Q: The target is the preprotein translocase subunit SecB from Coprobacillus cateniformis.

Target sequence: MLEYTIQDHEVIRNQFEVNQNNEHVNENLELDISGEIAVPTYDNNSNDIQVNIILTLGNDETRFKFLIETVTIISLLNQVSDIEQNCSDIAIQKTIETSNQILKIYNFNDITIPLPETASEIFES

Starting nanobody, numbered sequentially along the chain: DVQLVESGGGSVQAGGSLRLSCAASGKTSGINIMGWFRQAPGKEREGVAAGARIGGSTYYADSVKGRFTVSLDNAENTVYLQMNSLKPEDTALYYCAATRYTISVRGTRENVAYWGQGTQVTVSS

Predicted complex (target, then binder):
């Protein structure tokens, strides 16, 4: 079981644009999440893992267009396999939580970004 | 709006290897999970292997674990299936599938699935 702390979670880019022309708005908000992870090497003498996440929701044809970029710094307390997957999941969850707070600020209380499904949830027969 | 193009199928003797590819083109924004299903004559379609861009989760059917490896090239929107130690039981039509995340006006997750035409894999004794 992975043991960790989140040392820092910072929004480094936030772009929110409300679509003022709502007459023919596409009702489906496309969600895209991407990112990069930097795992420390033995020479760095550091257990901190940096994960950068970019999340986009919507586009010019929807109620709003939203982009957020976050940096999450994770300190591992034990060694586990699948460090990249586990740390990416942690950073994605934090970014979604932050994004849902921003949606509330813009008064889009009817929208909540769910966690992404896993490969097993889609492909397991 | 999204086209999936498979390649790499063919015939091989038992114990051999094949590598399948599937490239997504068109409106690829929001595609997260890509992978493979297969259908052998007289059987139901089954999930084989898949990977997620977000979080890096993978899925493998029990019958292929240790022999097949899925990988994604996010820059090329391409999923690969490395199939080693092939058995006659692996003979099937292999379909690429991909999902896109969308969120409805009420924040309900909707996973839109796309399918390739399939590529035949035949493993002889």
């Amino acid at each position: 079981m992975l043991e960790y702390t989140i040392q820092d979670h910072e929004v480094i880019r936030n772009q929110f644009e409300v679509n003022q022309n709502n007459e023919h708005v596409n009702e489906n908000l496309e969600l895209d999440i991407s990112g990069e992870i930097a795992v420390p090497t033995y020479d760095n003498n550091s257990n901190d893992i940096q994960v950068n996440i970019i999340l986009t929701l919507g586009n010019d044809e929807t109620r709003f267009k939203f982009l957020i970029e976050t940096v999450t710094i994770i300190s591992l307390l034990n060694q586990v396999s699948d460090i990249e997957q586990n740390c990416s999941d942690i950073a994605i969850q934090k970014t979604i939580e932050t994004s849902n707070q921003i949606l509330k600020i813009y008064n889009f209380n009817d929208i909540t970004i769910p966690l992404p499904e896993t490969a097993s949830e889609i492909f397991e027969s | 709006d999204v086209q999936l193009v498979e390649s790499g199928g063919g015939s091989v003797q038992a114990g051999g290897s094949l590598r399948l590819s599937c490239a997504a083109s068109g409106k690829t924004s929001g595609i997260n999970i890509m992978g493979w299903f297969r259908q052998a004559p007289g059987k139901e379609r089954e999930g084989v292997a898949a990977g997620a861009r977000i979080g890096g989760s993978t899925y493998y059917a029990d019958s292929v674990k240790g022999r097949f490896t899925v990988s994604l090239d996010n820059a090329e929107n391409t999923v690969y299936l490395q199939m080693n130690s092939l058995k006659p039981e692996d003979t099937a039509l292999y379909y690429c599938a991909a999902t896109r995340y969308t969120i409805s006006v009420r924040g309900t997750r909707e996973n839109v699935a796309y399918w390739g035409q399939g590529t035949q894999v035949t493993v002889s004794s």

A: All structures and effects here come from a prediction model, not from measurement, and real binding may differ.

Q: The first step mutates the binder with G30→Y, Y59→F and R100→K. What happens?

A: G30 makes a backbone hydrogen bond to target D32, Y59 lies against target A119, S120, F123 and E124, and R100 rests on target E30. Predicted affinity is lower, so the start remains the running best. The new pose is too uncertain to explain why.

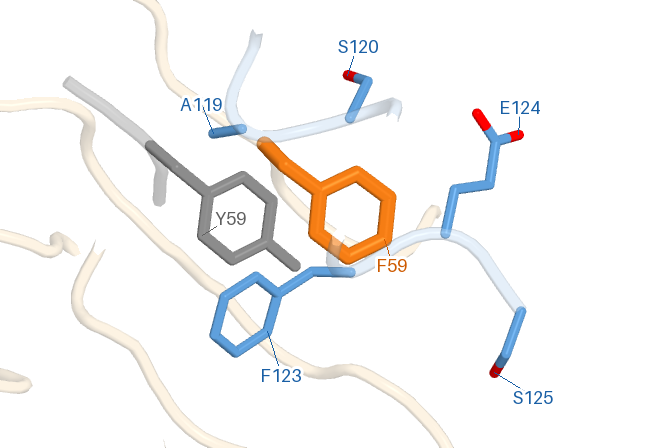
Y59→F near target A119, S120 and F123, with the old side chain gray, the new one orange and target residues blue. Here and below, any dashes link polar atoms that lie close in one sampled model; the text counts only contacts that most of the models share.

Q: What about G35→N with S104→Y?

A: G35 grazes target F123, and S104 skims target E27 to L29. The pair brings a large predicted loss and is dropped. No reliable pose emerges, so crowding by the larger side chains is only a guess.

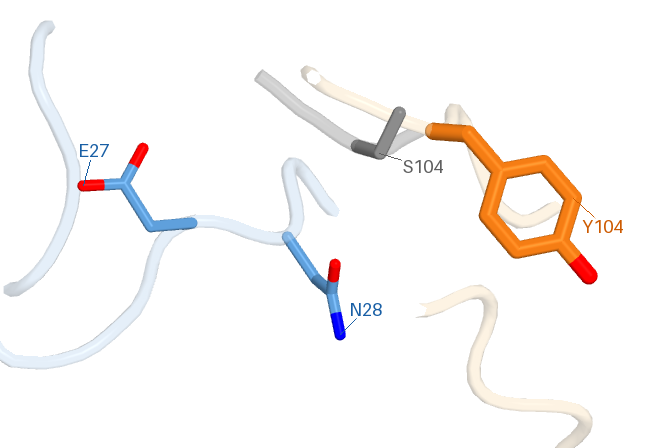
S104→Y beside target E27 and N28.

Q: And N32→Q, G107→N and R109→L?

A: N32 and G107 make only glancing contact, while R109 touches target P114, hydrogen-bonds to the L115 backbone and forms a salt bridge with E117. The modelled interaction gets stronger, making this the running best. Q32 hydrogen-bonds to target D32 and the I33 backbone. N107 meets target I111 and bonds to the T112 backbone, and L109 covers target P114 and P116. Together, the new hydrogen bonds and nonpolar packing seem to outweigh the lost salt bridge.

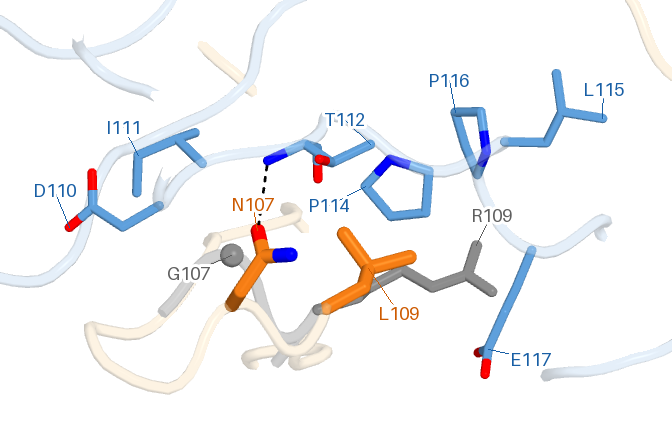
R109→L and G107→N along target D110 to E117.

Q: What follows from N107→S, L109→E and A113→D?

A: N107 and L109 hold the loop contacts just described, and A113 has no stable partner. The result is far inferior by the score and is discarded. The pose shifts, none of the new residues keeps a steady contact, and Q32 loses its bonds to target D32 and I33. Added negative charge plausibly suits this acidic target poorly.

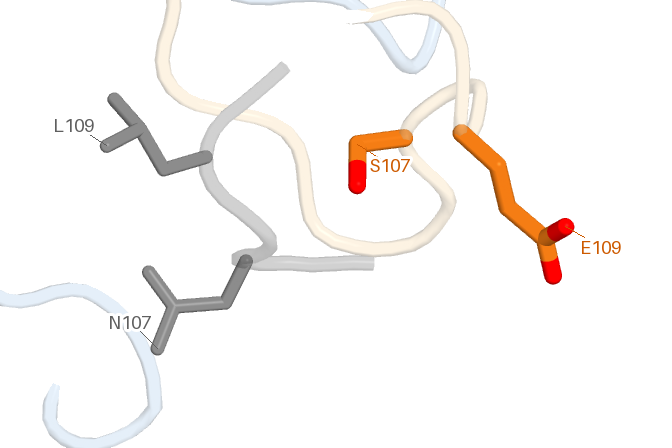
L109→E and N107→S, with the two binder models superimposed.

Q: How do I54→F and A113→F fare?

A: I54, in CDR2, touches target I33, S34, G35 and I92, while A113 still has no partner. There is a large predicted gain, and both join the running best. F54 spreads across target S34, G35, E36, I53, S88 and I92, and F113 reaches target I122 and F123. The rings probably fill space that the smaller residues leave open, though their separate shares are unknown.

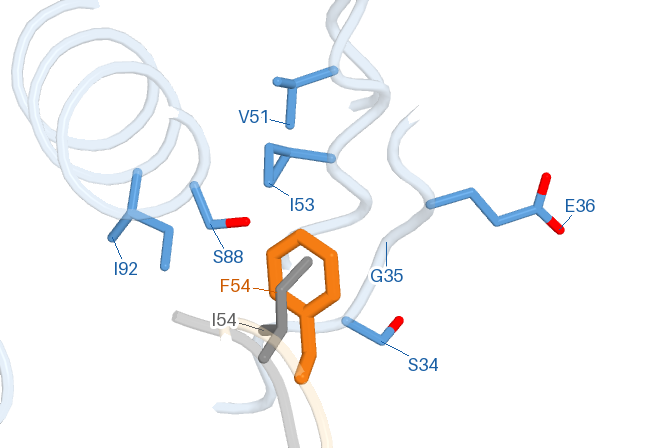
I54→F among target S34, G35, E36, I53, S88 and I92.

Q: What do G55→S and Y101→R do?

A: G55 brushes the target helix at E84, Q85 and S88. Y101 pairs backbones with target L31, packs against L31 and P116, and bonds to the E117 backbone. Predicted affinity is much lower, and neither stays. S55 adds nothing, while R101 keeps the hydrogen bonds but loses the packing against L31. A charged chain may cover that nonpolar patch less well than a ring.

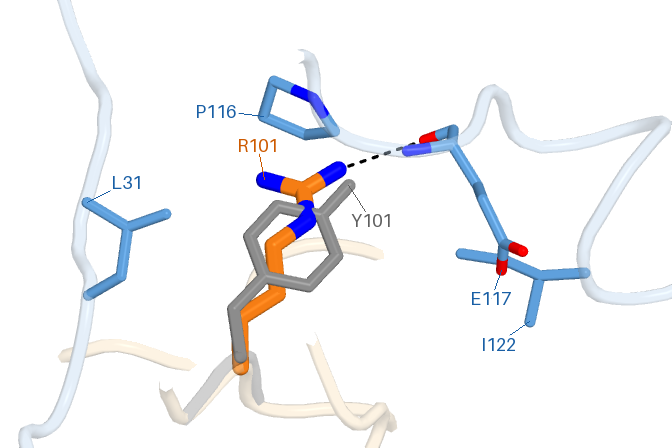
Y101→R near target L31, P116, E117 and I122.

Q: Next come I103→V and V105→P.

A: I103 pairs backbones with target L29 and nestles against L57, I113 and P114, while V105 touches target E27. The change is predicted to be neutral, so the running best stands. V103 keeps the backbone bond and trades target I113 for L31, and P105 adds target I111 as N107 lets go of it. Nonpolar contacts seem merely redistributed.

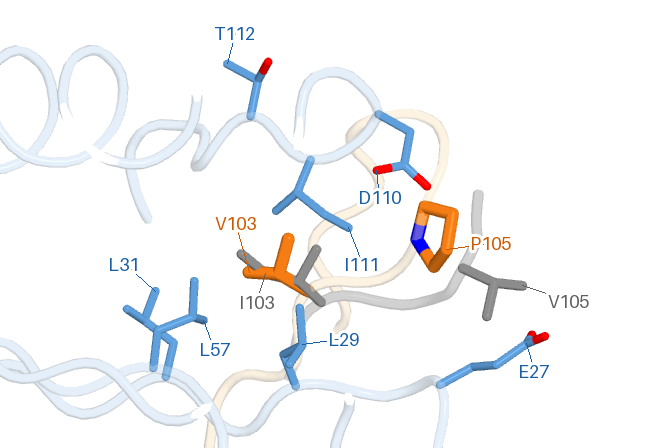
I103→V and V105→P near target E27, L29, L31, L57 and I111.

Q: What about G30→S with L109→T?

A: G30 now only grazes target D32, and L109 covers target P114 and P116. The modelled interaction gets much weaker, and the pair is set aside. S30 gains a hydrogen bond to target E30, but T109 misses P116, and Q32 loses its bond to the target I33 backbone. Threonine may be too short and polar to span the prolines.

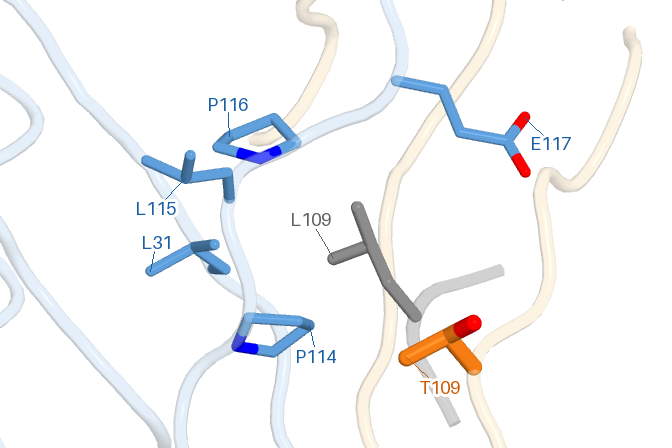
L109→T beside target P114 to E117.

Q: And F54→M with Y59→L?

A: F54 fills the site between target G35 and I92, and Y59 lines the target's C-terminal helix. The pair is predicted to be strongly deleterious and is not kept. M54 retains only target G35 and S88, and L59 only target S120 and F123. Both sites appear to favor a broad ring over an aliphatic chain.

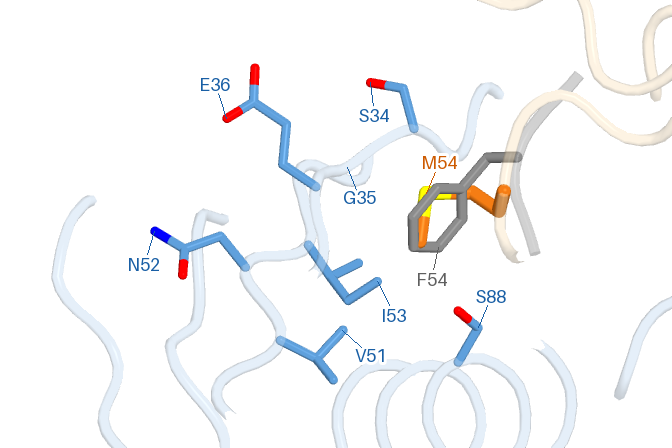
F54→M near target S34 to E36, I53 and S88.

Q: What comes of I33→V, F54→I and F113→A?

A: Binder I33 touches target A119 and F123, F113 touches target I122 and F123, and F54 sits in its usual site. A large predicted loss leaves the running best unchanged. V33 keeps its contacts and adds target I122, but I54 loses target G35, E36, I53 and S88, and A113 loses steady contact. This reverses the earlier phenylalanine mutations, so their removal is the likelier cause.

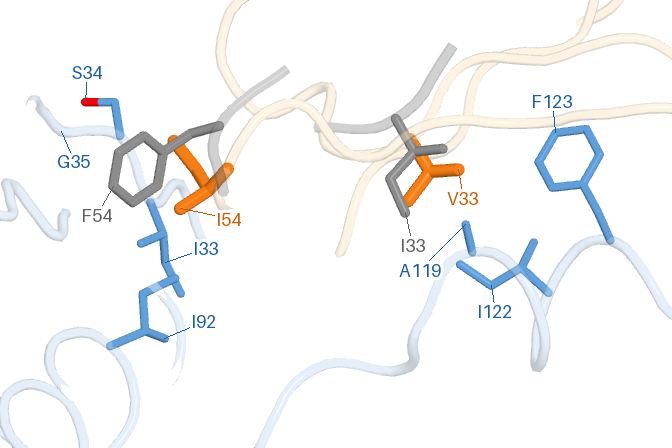
F54→I and I33→V with target I33, S34, I92, A119, I122 and F123.

Q: How about S57→L and N107→Y?

A: S57 hydrogen-bonds to the backbone of target A119, and N107 to that of target T112. The design is far inferior by the score, so both are dropped. L57 instead meets target D82 and Q85, while Y107 bonds to target R63 and D110. These new contacts apparently cannot replace short polar links to the backbone.

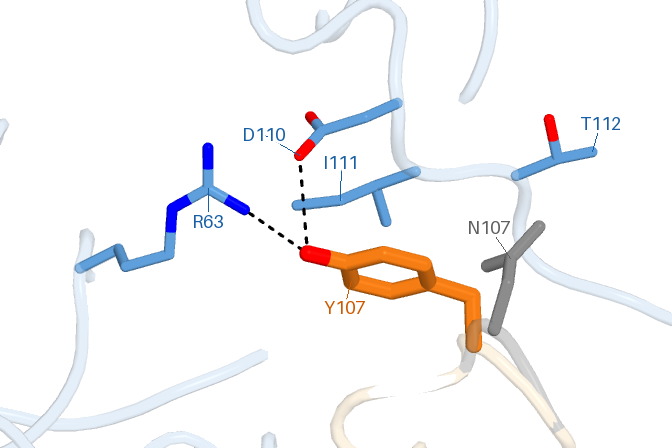
N107→Y near target R63, D110, I111 and T112.

Q: What is the effect of A97→V with N111→L?

A: A97 touches target F123, while N111 hydrogen-bonds to target E117 and rests on I122. Predicted affinity is lower, and the running best holds. Both replacements keep the packing, but leucine cannot bond to E117, which may account for the drop.

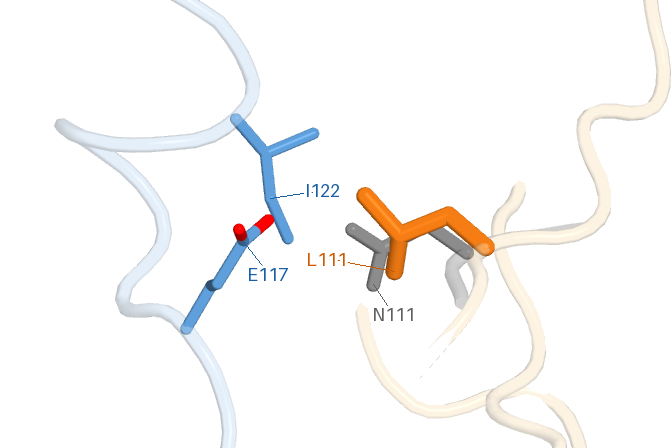
N111→L beside target E117 and I122.

Q: And F54→I together with Y101→F?

A: F54 reaches as far as target E36, I53 and S88, and Y101 covers target L31 and P116 while bonding to the E117 backbone. The modelled interaction weakens greatly, and neither is retained. I54 falls short of E36, I53 and S88. F101 keeps its packing and adds target I122, but loses the E117 bond. The smaller residue at 54 is again a suspect, although the missing hydroxyl may contribute.

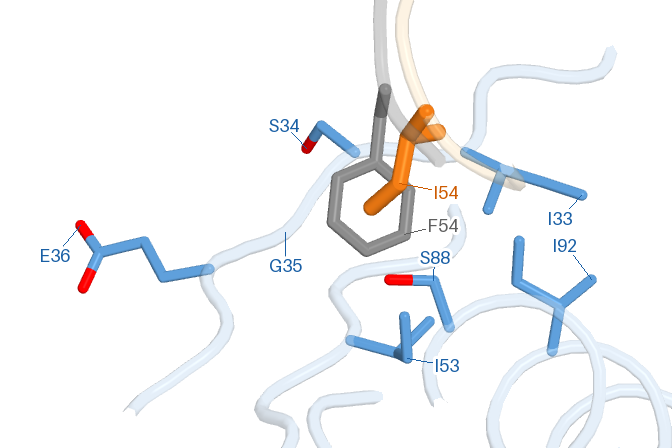
F54→I among target I33 to E36, I53, S88 and I92.

Q: What happens with T99→V and T102→R?

A: T99 only skims target I122 and F123, and T102 rests on target E30. The pair is predicted to be beneficial and enters the running best. V99 packs against I122 and F123, probably because a methyl suits them better than a hydroxyl. R102 lies against target N28 without a salt bridge, so its contribution is less clear.

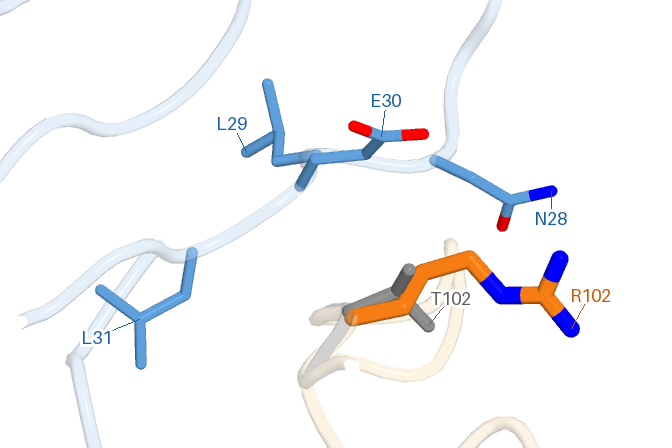
T102→R beside target N28 to L31.

Q: What about I103→F and S104→D?

A: I103 sits against target L57, I113 and P114, and S104 grazes target E27 and N28. Predicted affinity is about the same, and neither is carried forward. F103 adds packing with target L29 and I111, D104 stays peripheral, and N107 swaps its bond to target T112 for one to D110. The site seems to accommodate nonpolar residues of several sizes.

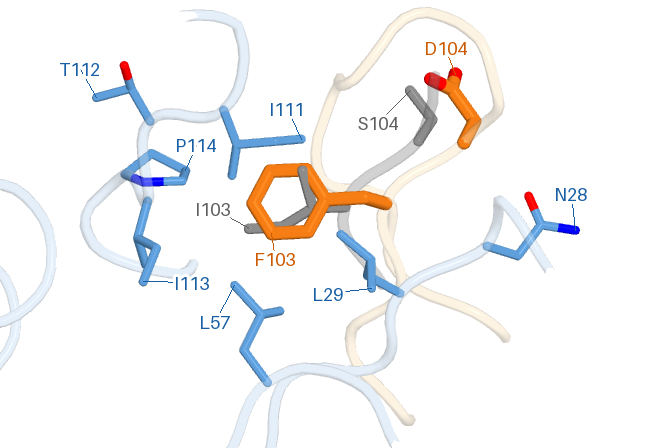
I103→F and S104→D near target N28, L29, L57, I111, I113 and P114.

Q: How do R102→T and L109→Y compare?

A: R102 touches target N28, and L109 covers target P114 and P116. The outcome is a predicted loss, so the running best remains. T102 still meets N28, and Y109 touches more than leucine does, including target L31, L115 and E117. The contacts offer no clear explanation, though binder T58 loses a backbone bond to target S120.

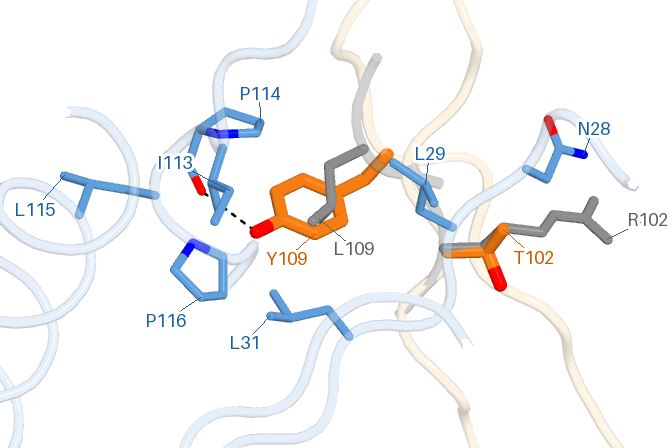
L109→Y and R102→T near target N28, L31 and P114 to P116.

Q: And Q32→Y with S57→L?

A: Q32 hydrogen-bonds to target D32 and the I33 backbone, and S57 to the target A119 backbone. Predicted affinity is far lower, and both are rejected. Y32 makes only faint contact with target I33 and I92, and L57 again meets target D82 and Q85. Losing hydrogen bonds at both positions is the likely cost.

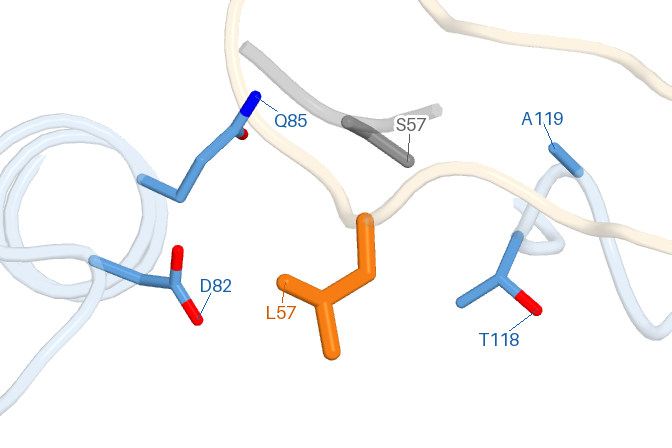
S57→L with target D82, Q85, T118 and A119.

Q: What do Y101→D, N111→L and F113→L give?

A: Y101 covers target L31 and P116, N111 bonds to target E117, and F113 touches target I122. The set is predicted to be strongly deleterious and is left out. D101 keeps only its backbone pairing, L111 loses the E117 bond, and L113 has no steady contact. Lost ring packing and an acid beside a nonpolar patch could both contribute.

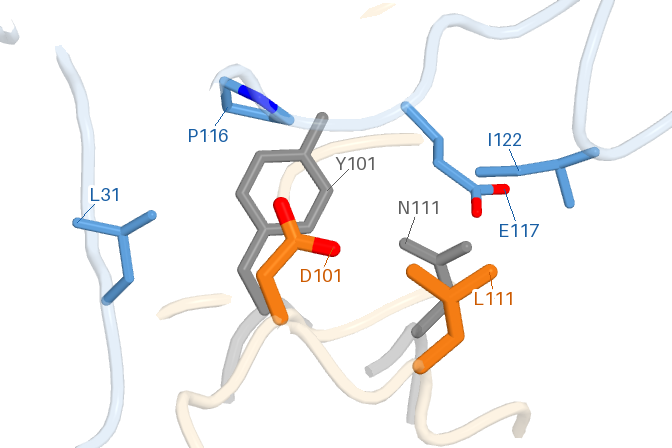
Y101→D and N111→L near target L31, P116, E117 and I122.

Q: Which design is best overall?

A: It carries N32→Q, I54→F, T99→V, T102→R, G107→N, R109→L and A113→F. It is far superior to the start by the score, and its interface is modelled with confidence.

Final sequence: DVQLVESGGGSVQAGGSLRLSCAASGKTSGIQIMGWFRQAPGKEREGVAAGARFGGSTYYADSVKGRFTVSLDNAENTVYLQMNSLKPEDTALYYCAAVRYRISVRNTLENVFYWGQGTQVTVSS

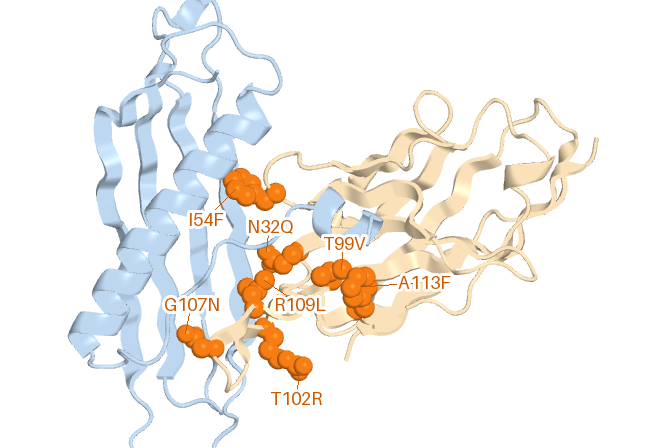
The whole complex, with the target pale blue, the binder pale orange and side chains that differ from the start as orange spheres.

Q: What does this target want from a binder?

A: Mutations always come in groups here, so preferences at single positions are inferences. The predictions favor nonpolar cover for the target's C-terminal helix around I122 and F123, supplied by binder I33, F37, A50, Y59, A97, V99 and F113. They also favor a broad ring at binder 54, between the target strand at G35 and the helix at S88 and I92.

In CDR3, binder 101 and 103 pair backbones with target L31 and L29. Tyrosine suits 101, nonpolar residues of varied size suit 103, and leucine at 109 spans target P114 and P116. Around this packing, the predictions favor the hydrogen bonds of binder Q32, S57, N107 and N111, to target D32, A119, T112 and E117 respectively.

They disfavor replacing those polar residues with bulky or nonpolar ones, giving up the rings at binder 54, 59 and 113, putting a charge at 101, and adding acids at 109 and 113.